# Tuning a minibinder against an HTH cro/C1-type domain

The target is an HTH cro/C1-type domain-containing protein, a member of the helix-turn-helix family. The sequence used here may be just one domain of it.

Target sequence: MELSYKRLFKKLIDLDMQHNELMEKANVSRSTFYKLKNGENVTTDVLLRICDALDCDISEIVECIKND

Starting minibinder, 94 residues: SLKEVKRKAKIVKKKLRPTHRKVKKKIEKFGVTEEQRFELLYADNNAFDDIVDEAFELLKEGVSVKDVVKAGKKAFKKFLKKMKKIAKILRKMN

The two are predicted to dock like this:
């Protein structure tokens, strides 16, 4: 079971929001944002800051993906 | 100055946003699968970031707002041509 941030990027497309705009609004560093792009782990605090910035639930930005 | 470059960059971004929205709308209407459309729209979102970043560098070099906007619109036209070619290939794979 792995996390995917595909929902986050779909949401940014729908909102017509650039990546640096999200980083600014959520106070997310460029290195942390690279982790999101690469599907790497980030802290739950980062995810909560993104949810606050986008006024959404965590289910709208992450999903669980089966390994098999 | 850095303040003046940042002010000009905001103007350029504002002037380029309508062009980007036109490109995005065309990509949304491509006859590709939903997964393929996501990949193209993701590439489009990154392209806008890249064009704005390049615009900032040109403004730092003293290029006028008018010429930077013109270059950005040309970059979007080239990007759209590339996306149309990719979409044609993707439709053949479906």
């Amino acid at each position: 079971m792995e996390l995917s941030y595909k929902r986050l990027f779909k949401k940014l497309i729908d909102l017509d929001m650039q990546h640096n705009e999200l980083m600014e609004k959520a106070n997310v560093s460029r290195s942390t944002f690279y982790k999101l792009k690469n599907g790497e782990n980030v802290t739950t605090d980062v995810l909560l800051r993104i949810c606050d910035a986008l006024d959404c639930d965590i289910s709208e930005i992450v999903e669980c993906i089966k390994n098999d | 100055s850095l303040k003046e470059v940042k002010r000009k960059a905001k103007i350029v971004k504002k002037k380029l946003r309508p062009t980007h929205r036109k490109v995005k709308k065309k990509i949304e209407k491509f006859g590709v699968t939903e997964e393929q459309r996501f990949e193209l729209l993701y590439a489009d979102n990154n392209a806008f970031d890249d064009i704005v970043d390049e615009a900032f560098e040109l403004l730092k070099e003293g290029v006028s707002v008018k010429d930077v906007v013109k270059a950005g619109k040309k970059a979007f036209k080239k990007f759209l041509k590339k996306m149309k070619k990719i979409a044609k290939i993707l439709r053949k794979m479906n």

The target's site pairs a hydrophobic patch, Phe9 and Ile13 beside Lys6 and Lys10, with a polar stretch from Asp16 to Glu21. The starting binder meets it with two helices: helix 1 offers positive charges, while helix 2 mixes hydrophobic and polar side chains.

All structures and binding outcomes here are computed predictions, not measurements. Each round is compared with the reference, the best design so far.

## Round 1: Phe48Leu

Problem: Is Phe48Leu predicted to be a gain-of-affinity substitution?

Solution: No, predicted affinity is about the same. Leucine rests against target Gln18 as phenylalanine does, suggesting that this helix 2 position needs no aromatic ring. The starting design remains the reference.

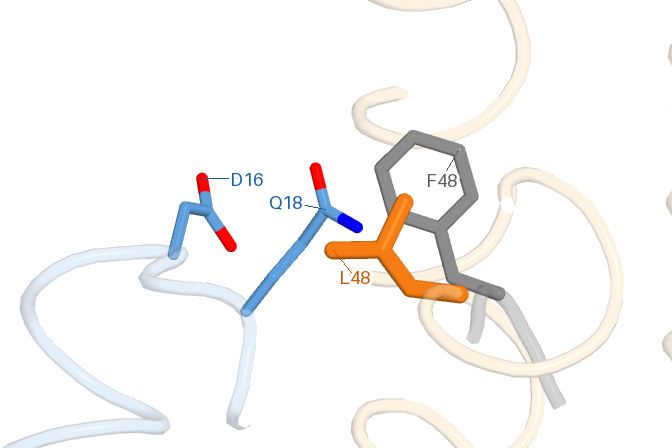
Phe48Leu, with the old side chain in gray, the new one in orange, and target Asp16 and Gln18 in blue. Dashes in these pictures mark polar contacts in a single prediction; the text follows the consensus of the predictions, so the two can differ.

## Round 2: Val52Arg

Problem: Is the Val52Arg variant predicted to be the better binder?

Solution: No, it is predicted to be far worse, and is dropped. The helix 2 valine only grazes target Gln18. Arginine may be too bulky or too positive here, but the variant has no reliable bound structure to show why.

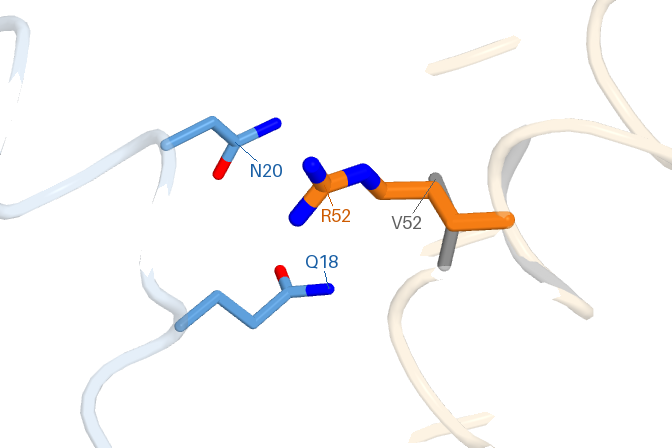
Val52Arg laid onto the earlier design's pose, near target Gln18 and Asn20.

## Round 3: Phe38Asp

Problem: Gain, loss or no change from Phe38Asp?

Solution: A large predicted loss. On helix 2, Phe38 nestles among target Lys6, Phe9, Lys10 and Ile13. With aspartate, the binder cannot be placed confidently, probably because a small charged group cannot cover that patch. Phenylalanine stays.

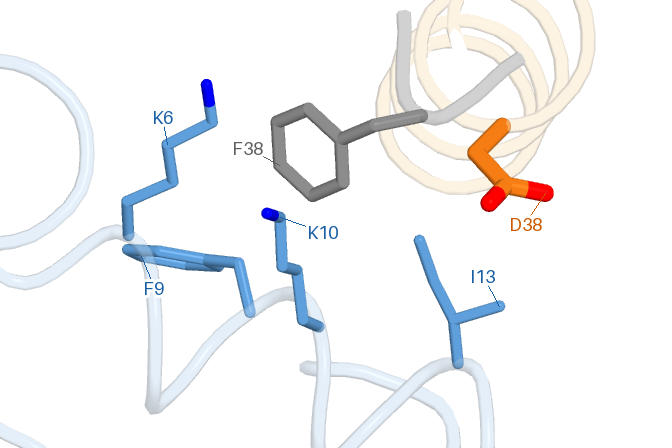
Phe38Asp with target Lys6, Phe9, Lys10 and Ile13.

## Round 4: Lys13Gln

Problem: With Lys13Gln, does the binder become less sticky toward the target?

Solution: No, it is predicted to be far stickier, and becomes the reference. This helix 1 position trades contacts with target Gln18 and a salt bridge to target Glu21 for a hydrogen bond to target Asn20. Binder Lys10 now pairs with target Glu24, and binder His20 hydrogen-bonds to target Gln18, so the neutral side chain may let the helix settle better.

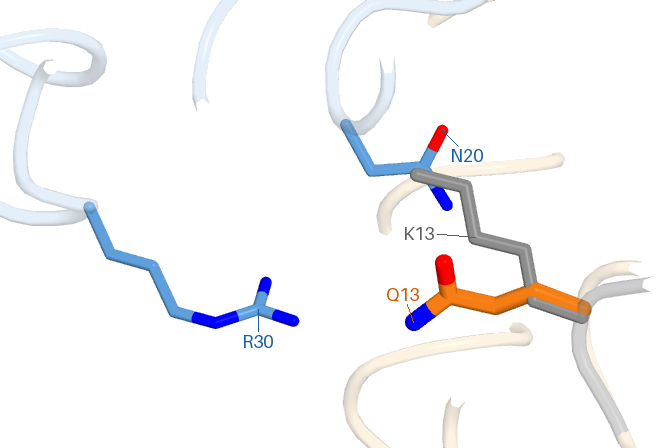
Lys13Gln near target Asn20 and Arg30, with the old binder laid onto the new pose.

## Round 5: Arg17Lys

Problem: Is Arg17Lys a gain-of-affinity substitution?

Solution: No, modelled affinity is essentially unchanged, and the reference stands. On helix 1, lysine gives up arginine's hydrogen bonds to the target's Asp16 backbone and Gln18. It leans on that glutamine instead and keeps the salt bridge to target Glu21, which may be enough.

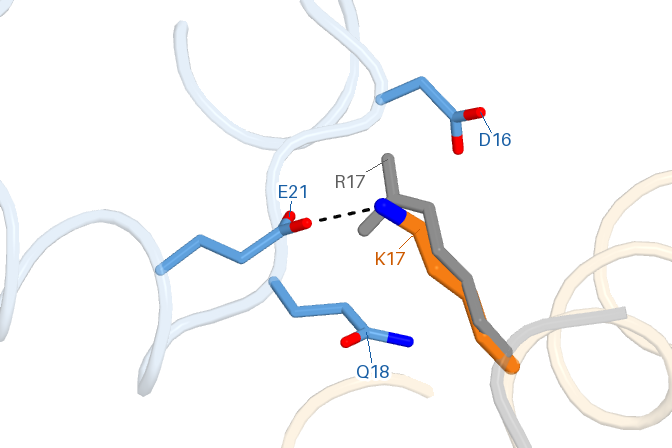
Arg17Lys with target Asp16, Gln18 and Glu21.

## Round 6: Asp53Gln

Problem: Is the Asp53Gln variant predicted to bind better?

Solution: No, it is predicted to be comparable, so aspartate stays. A salt bridge from helix 2 to target Arg30 fades to a glancing contact, suggesting that this charge pair adds little.

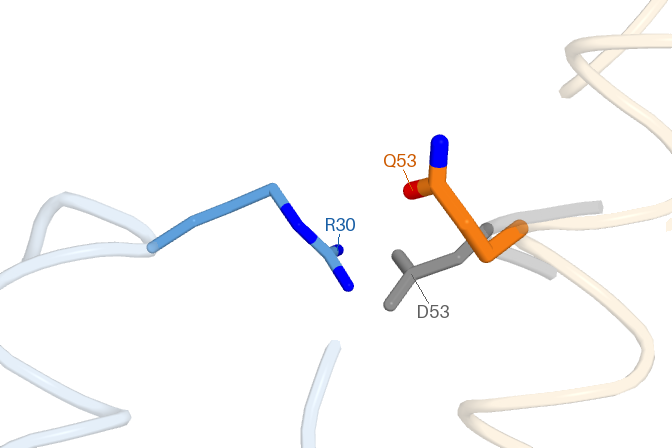
Asp53Gln beside target Arg30.

## Round 7: Asp49Ala

Problem: Gain, loss or no change from Asp49Ala?

Solution: A large computed loss, so the reference holds. Asp49, on helix 2, lies against target His19, hydrogen-bonds to it and forms a salt bridge with target Lys37. Alanine only brushes that histidine, and binder His20 loses its bond to target Gln18. The carboxylate appears to anchor a polar network.

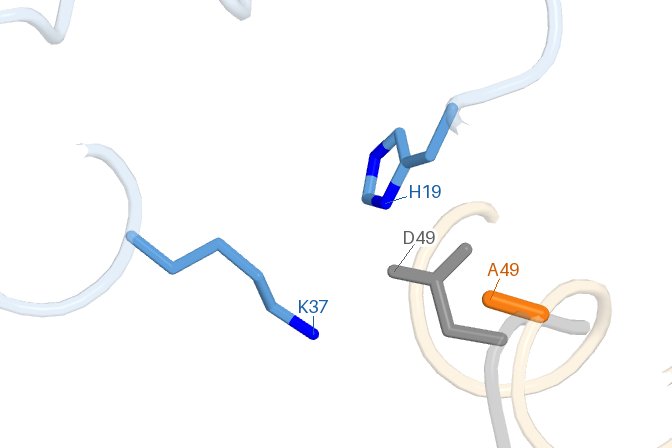
Asp49Ala with target His19 and Lys37.

## Round 8: Phe48Asn

Problem: Does Phe48Asn make the binder less sticky?

Solution: No, it is predicted to be stickier, and is carried forward. Asparagine keeps the packing against target Gln18 and adds hydrogen bonds to both that residue and target Asn20. An amide seems to suit these amide neighbours better than phenylalanine or leucine does.

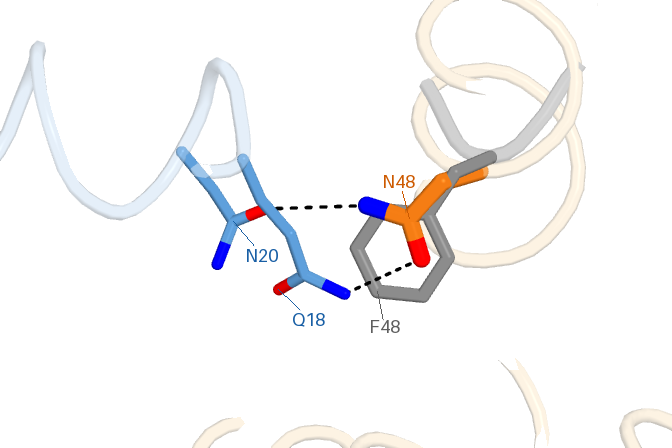
Phe48Asn with target Gln18 and Asn20.

## Round 9: Arg17Lys/Asp44Asn

Problem: Is Arg17Lys/Asp44Asn a gain-of-affinity pair?

Solution: Yes, predicted affinity improves, and both substitutions join the reference. Binder Lys17 keeps contact with target Gln18 and Glu21 but lets go of target Asp16, while binder Asn48 loses its hydrogen bond to target Gln18. Position 44, on helix 2, makes no lasting target contact before or after.

These contacts do not explain the gain. Arg17Lys alone makes little difference in round 5, but on a different reference, so neither substitution can take sole credit.

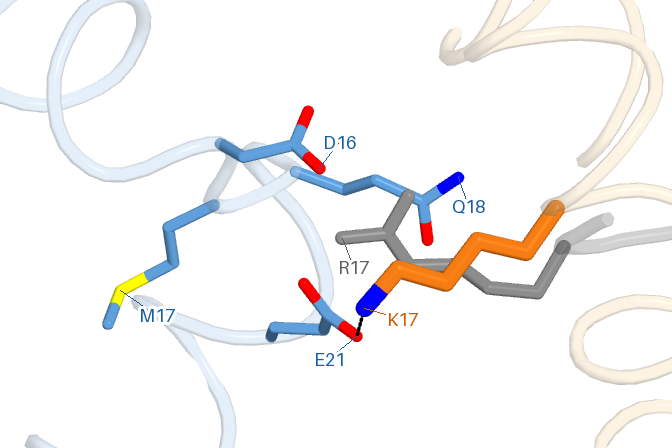
Arg17Lys with target Asp16, Met17, Gln18 and Glu21.

## Round 10: Lys10Asn/Lys17Ser

Problem: Is the Lys10Asn/Lys17Ser variant predicted to be the better binder?

Solution: No, it is predicted to be far worse, and is set aside. These helix 1 lysines form salt bridges with target Glu24 and Glu21, respectively, and without them no dependable pose emerges. Lost charge pairing is a likely cause, though each substitution's share is unknown.

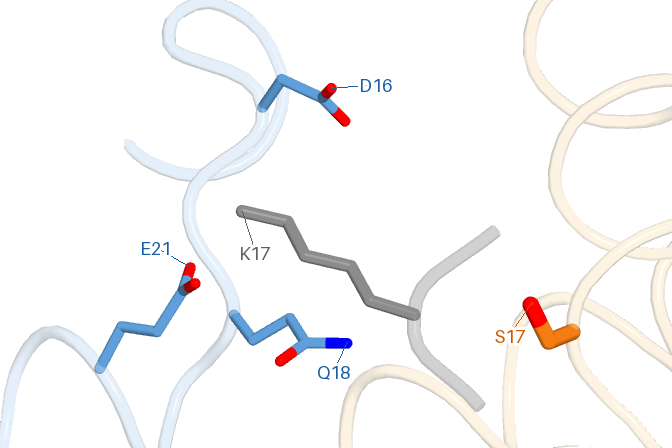
Lys17Ser laid onto the earlier design's pose, near target Asp16, Gln18 and Glu21.

## Round 11: Phe38Asp

Problem: Gain, loss or no change from Phe38Asp on the current reference?

Solution: Again a large predicted loss, so phenylalanine stays. Aspartate forms a salt bridge with target Lys10 but abandons target Lys6, Phe9 and Ile13. Binder Glu35 also loses its pairing with target Lys6, and binder Arg37 comes close to the like-charged target Lys10. The new salt bridge apparently cannot replace the ring's packing.

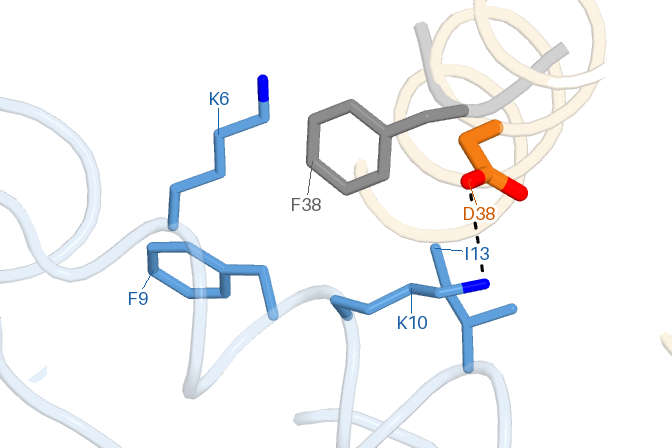
Phe38Asp among target Lys6, Phe9, Lys10 and Ile13.

## Round 12: Lys24Met

Problem: With Lys24Met, does the binder become less sticky?

Solution: No, it is modelled as about equally sticky, and lysine stays. This helix 1 position swaps a hydrogen bond to the target's Ile13 backbone and a salt bridge to target Asp16 for packing against that isoleucine. The trade seems roughly even.

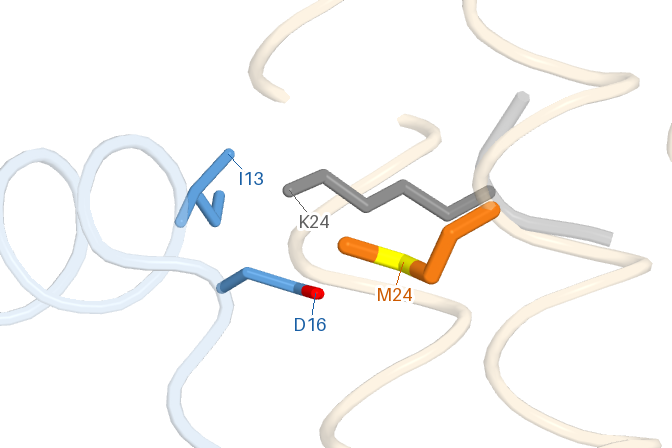
Lys24Met with target Ile13 and Asp16.

## Round 13: Asn48Gln

Problem: Is Asn48Gln a gain-of-affinity substitution?

Solution: No, it reduces predicted affinity, so asparagine stays. Glutamine touches and hydrogen-bonds to target Gln18 but loses the bond to target Asn20. Its extra methylene may carry the amide away from the more useful partner.

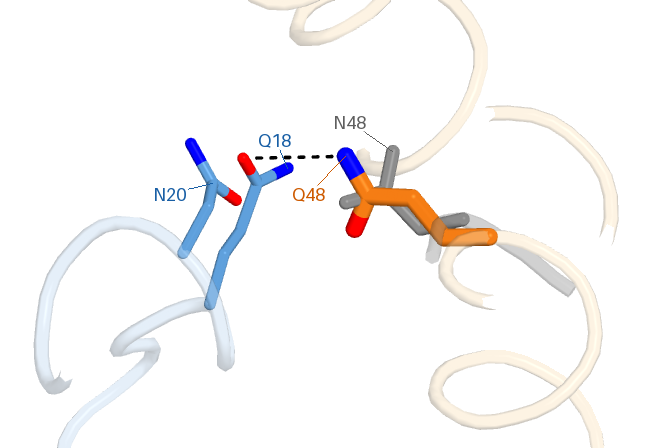
Asn48Gln with target Gln18 and Asn20.

## Round 14: Gln13Met

Problem: Is the Gln13Met variant predicted to bind better?

Solution: No, it is predicted to be comparable, and the reference stands. Methionine replaces the hydrogen bond to target Asn20 with packing. The gain in round 4 may therefore owe more to removing lysine's charge than to that particular bond.

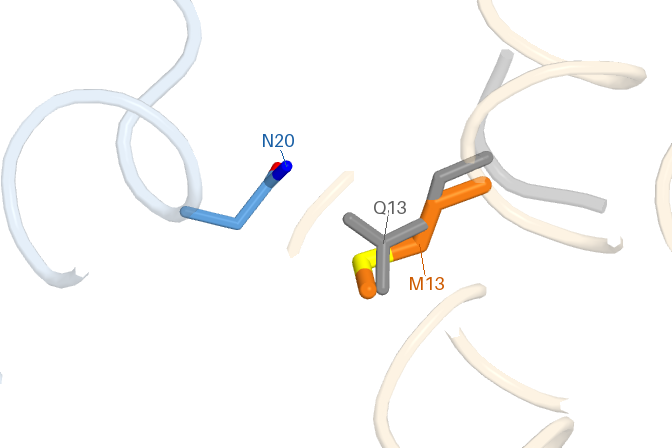
Gln13Met beside target Asn20.

## Round 15: Tyr42Phe

Problem: Gain, loss or no change from Tyr42Phe?

Solution: No appreciable change is predicted, so tyrosine stays. Either ring on helix 2 sits against target Phe9, and phenylalanine also meets target His19. The hydroxyl looks dispensable.

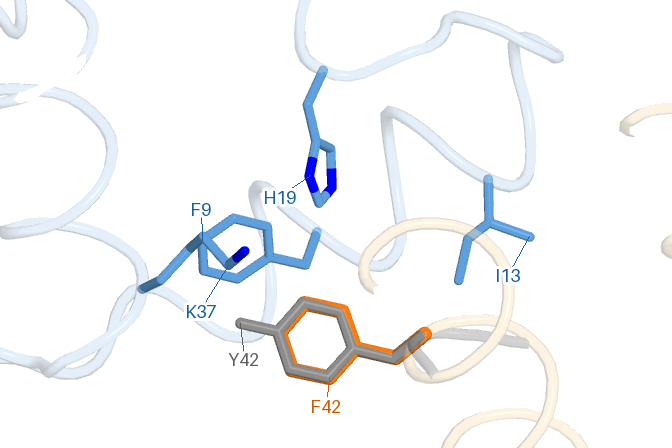
Tyr42Phe with target Phe9, Ile13, His19 and Lys37.

## Round 16: Gln13Lys/Asn45Leu

Problem: Does Gln13Lys/Asn45Leu make the binder less sticky?

Solution: Yes, it is predicted to be less sticky, and neither substitution is kept. Lysine loses the hydrogen bond to target Asn20, while leucine on helix 2 keeps contact with target His19 and adds target Ile13. Round 4 casts suspicion on the lysine, but leucine's own effect is not isolated.

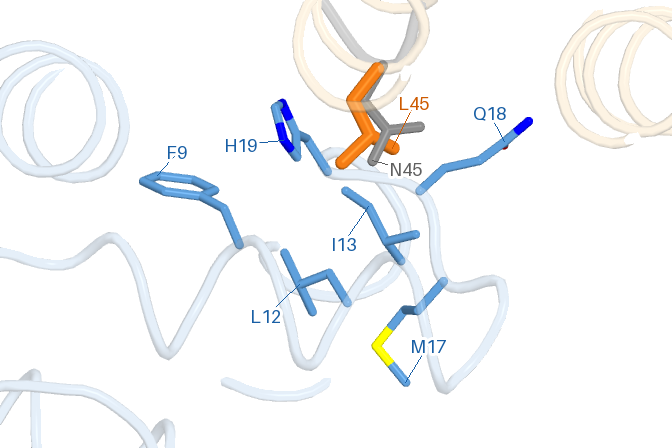
Asn45Leu with target residues including Phe9, Ile13 and His19.

## What this target wants

The best design comes from round 9. It carries Lys13Gln/Arg17Lys/Asp44Asn/Phe48Asn and is predicted to bind far better than the start, with a confidently modelled interface.

Final sequence: SLKEVKRKAKIVQKKLKPTHRKVKKKIEKFGVTEEQRFELLYANNNANDDIVDEAFELLKEGVSVKDVVKAGKKAFKKFLKKMKKIAKILRKMN

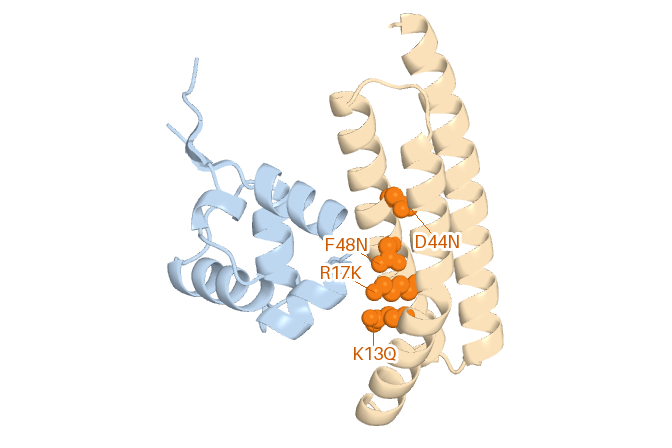
The final complex, with the target in pale blue, the binder in pale orange and side chains that differ from the start as orange spheres.

On binder helix 2, the predictions favor a large hydrophobic side chain at 38, with Leu41 and either tyrosine or phenylalanine at 42 helping to cover target Phe9 and Ile13. Further along, they favor aspartate at 49 for target His19 and Lys37, and asparagine's short amide at 48 for target Asn20.

On binder helix 1, they favor an uncharged residue at 13 and positive charges at 10 and 17, whose removal is tested only jointly, facing target Glu24 and Glu21. Binder positions 24 and 53 tolerate losing their salt bridges.

The binder choices predicted to be costly are aspartate at 38, alanine at 49, arginine at 52, lysine at 13, a hydrophobic residue or longer amide at 48, and stripping the charges from 10 and 17 together.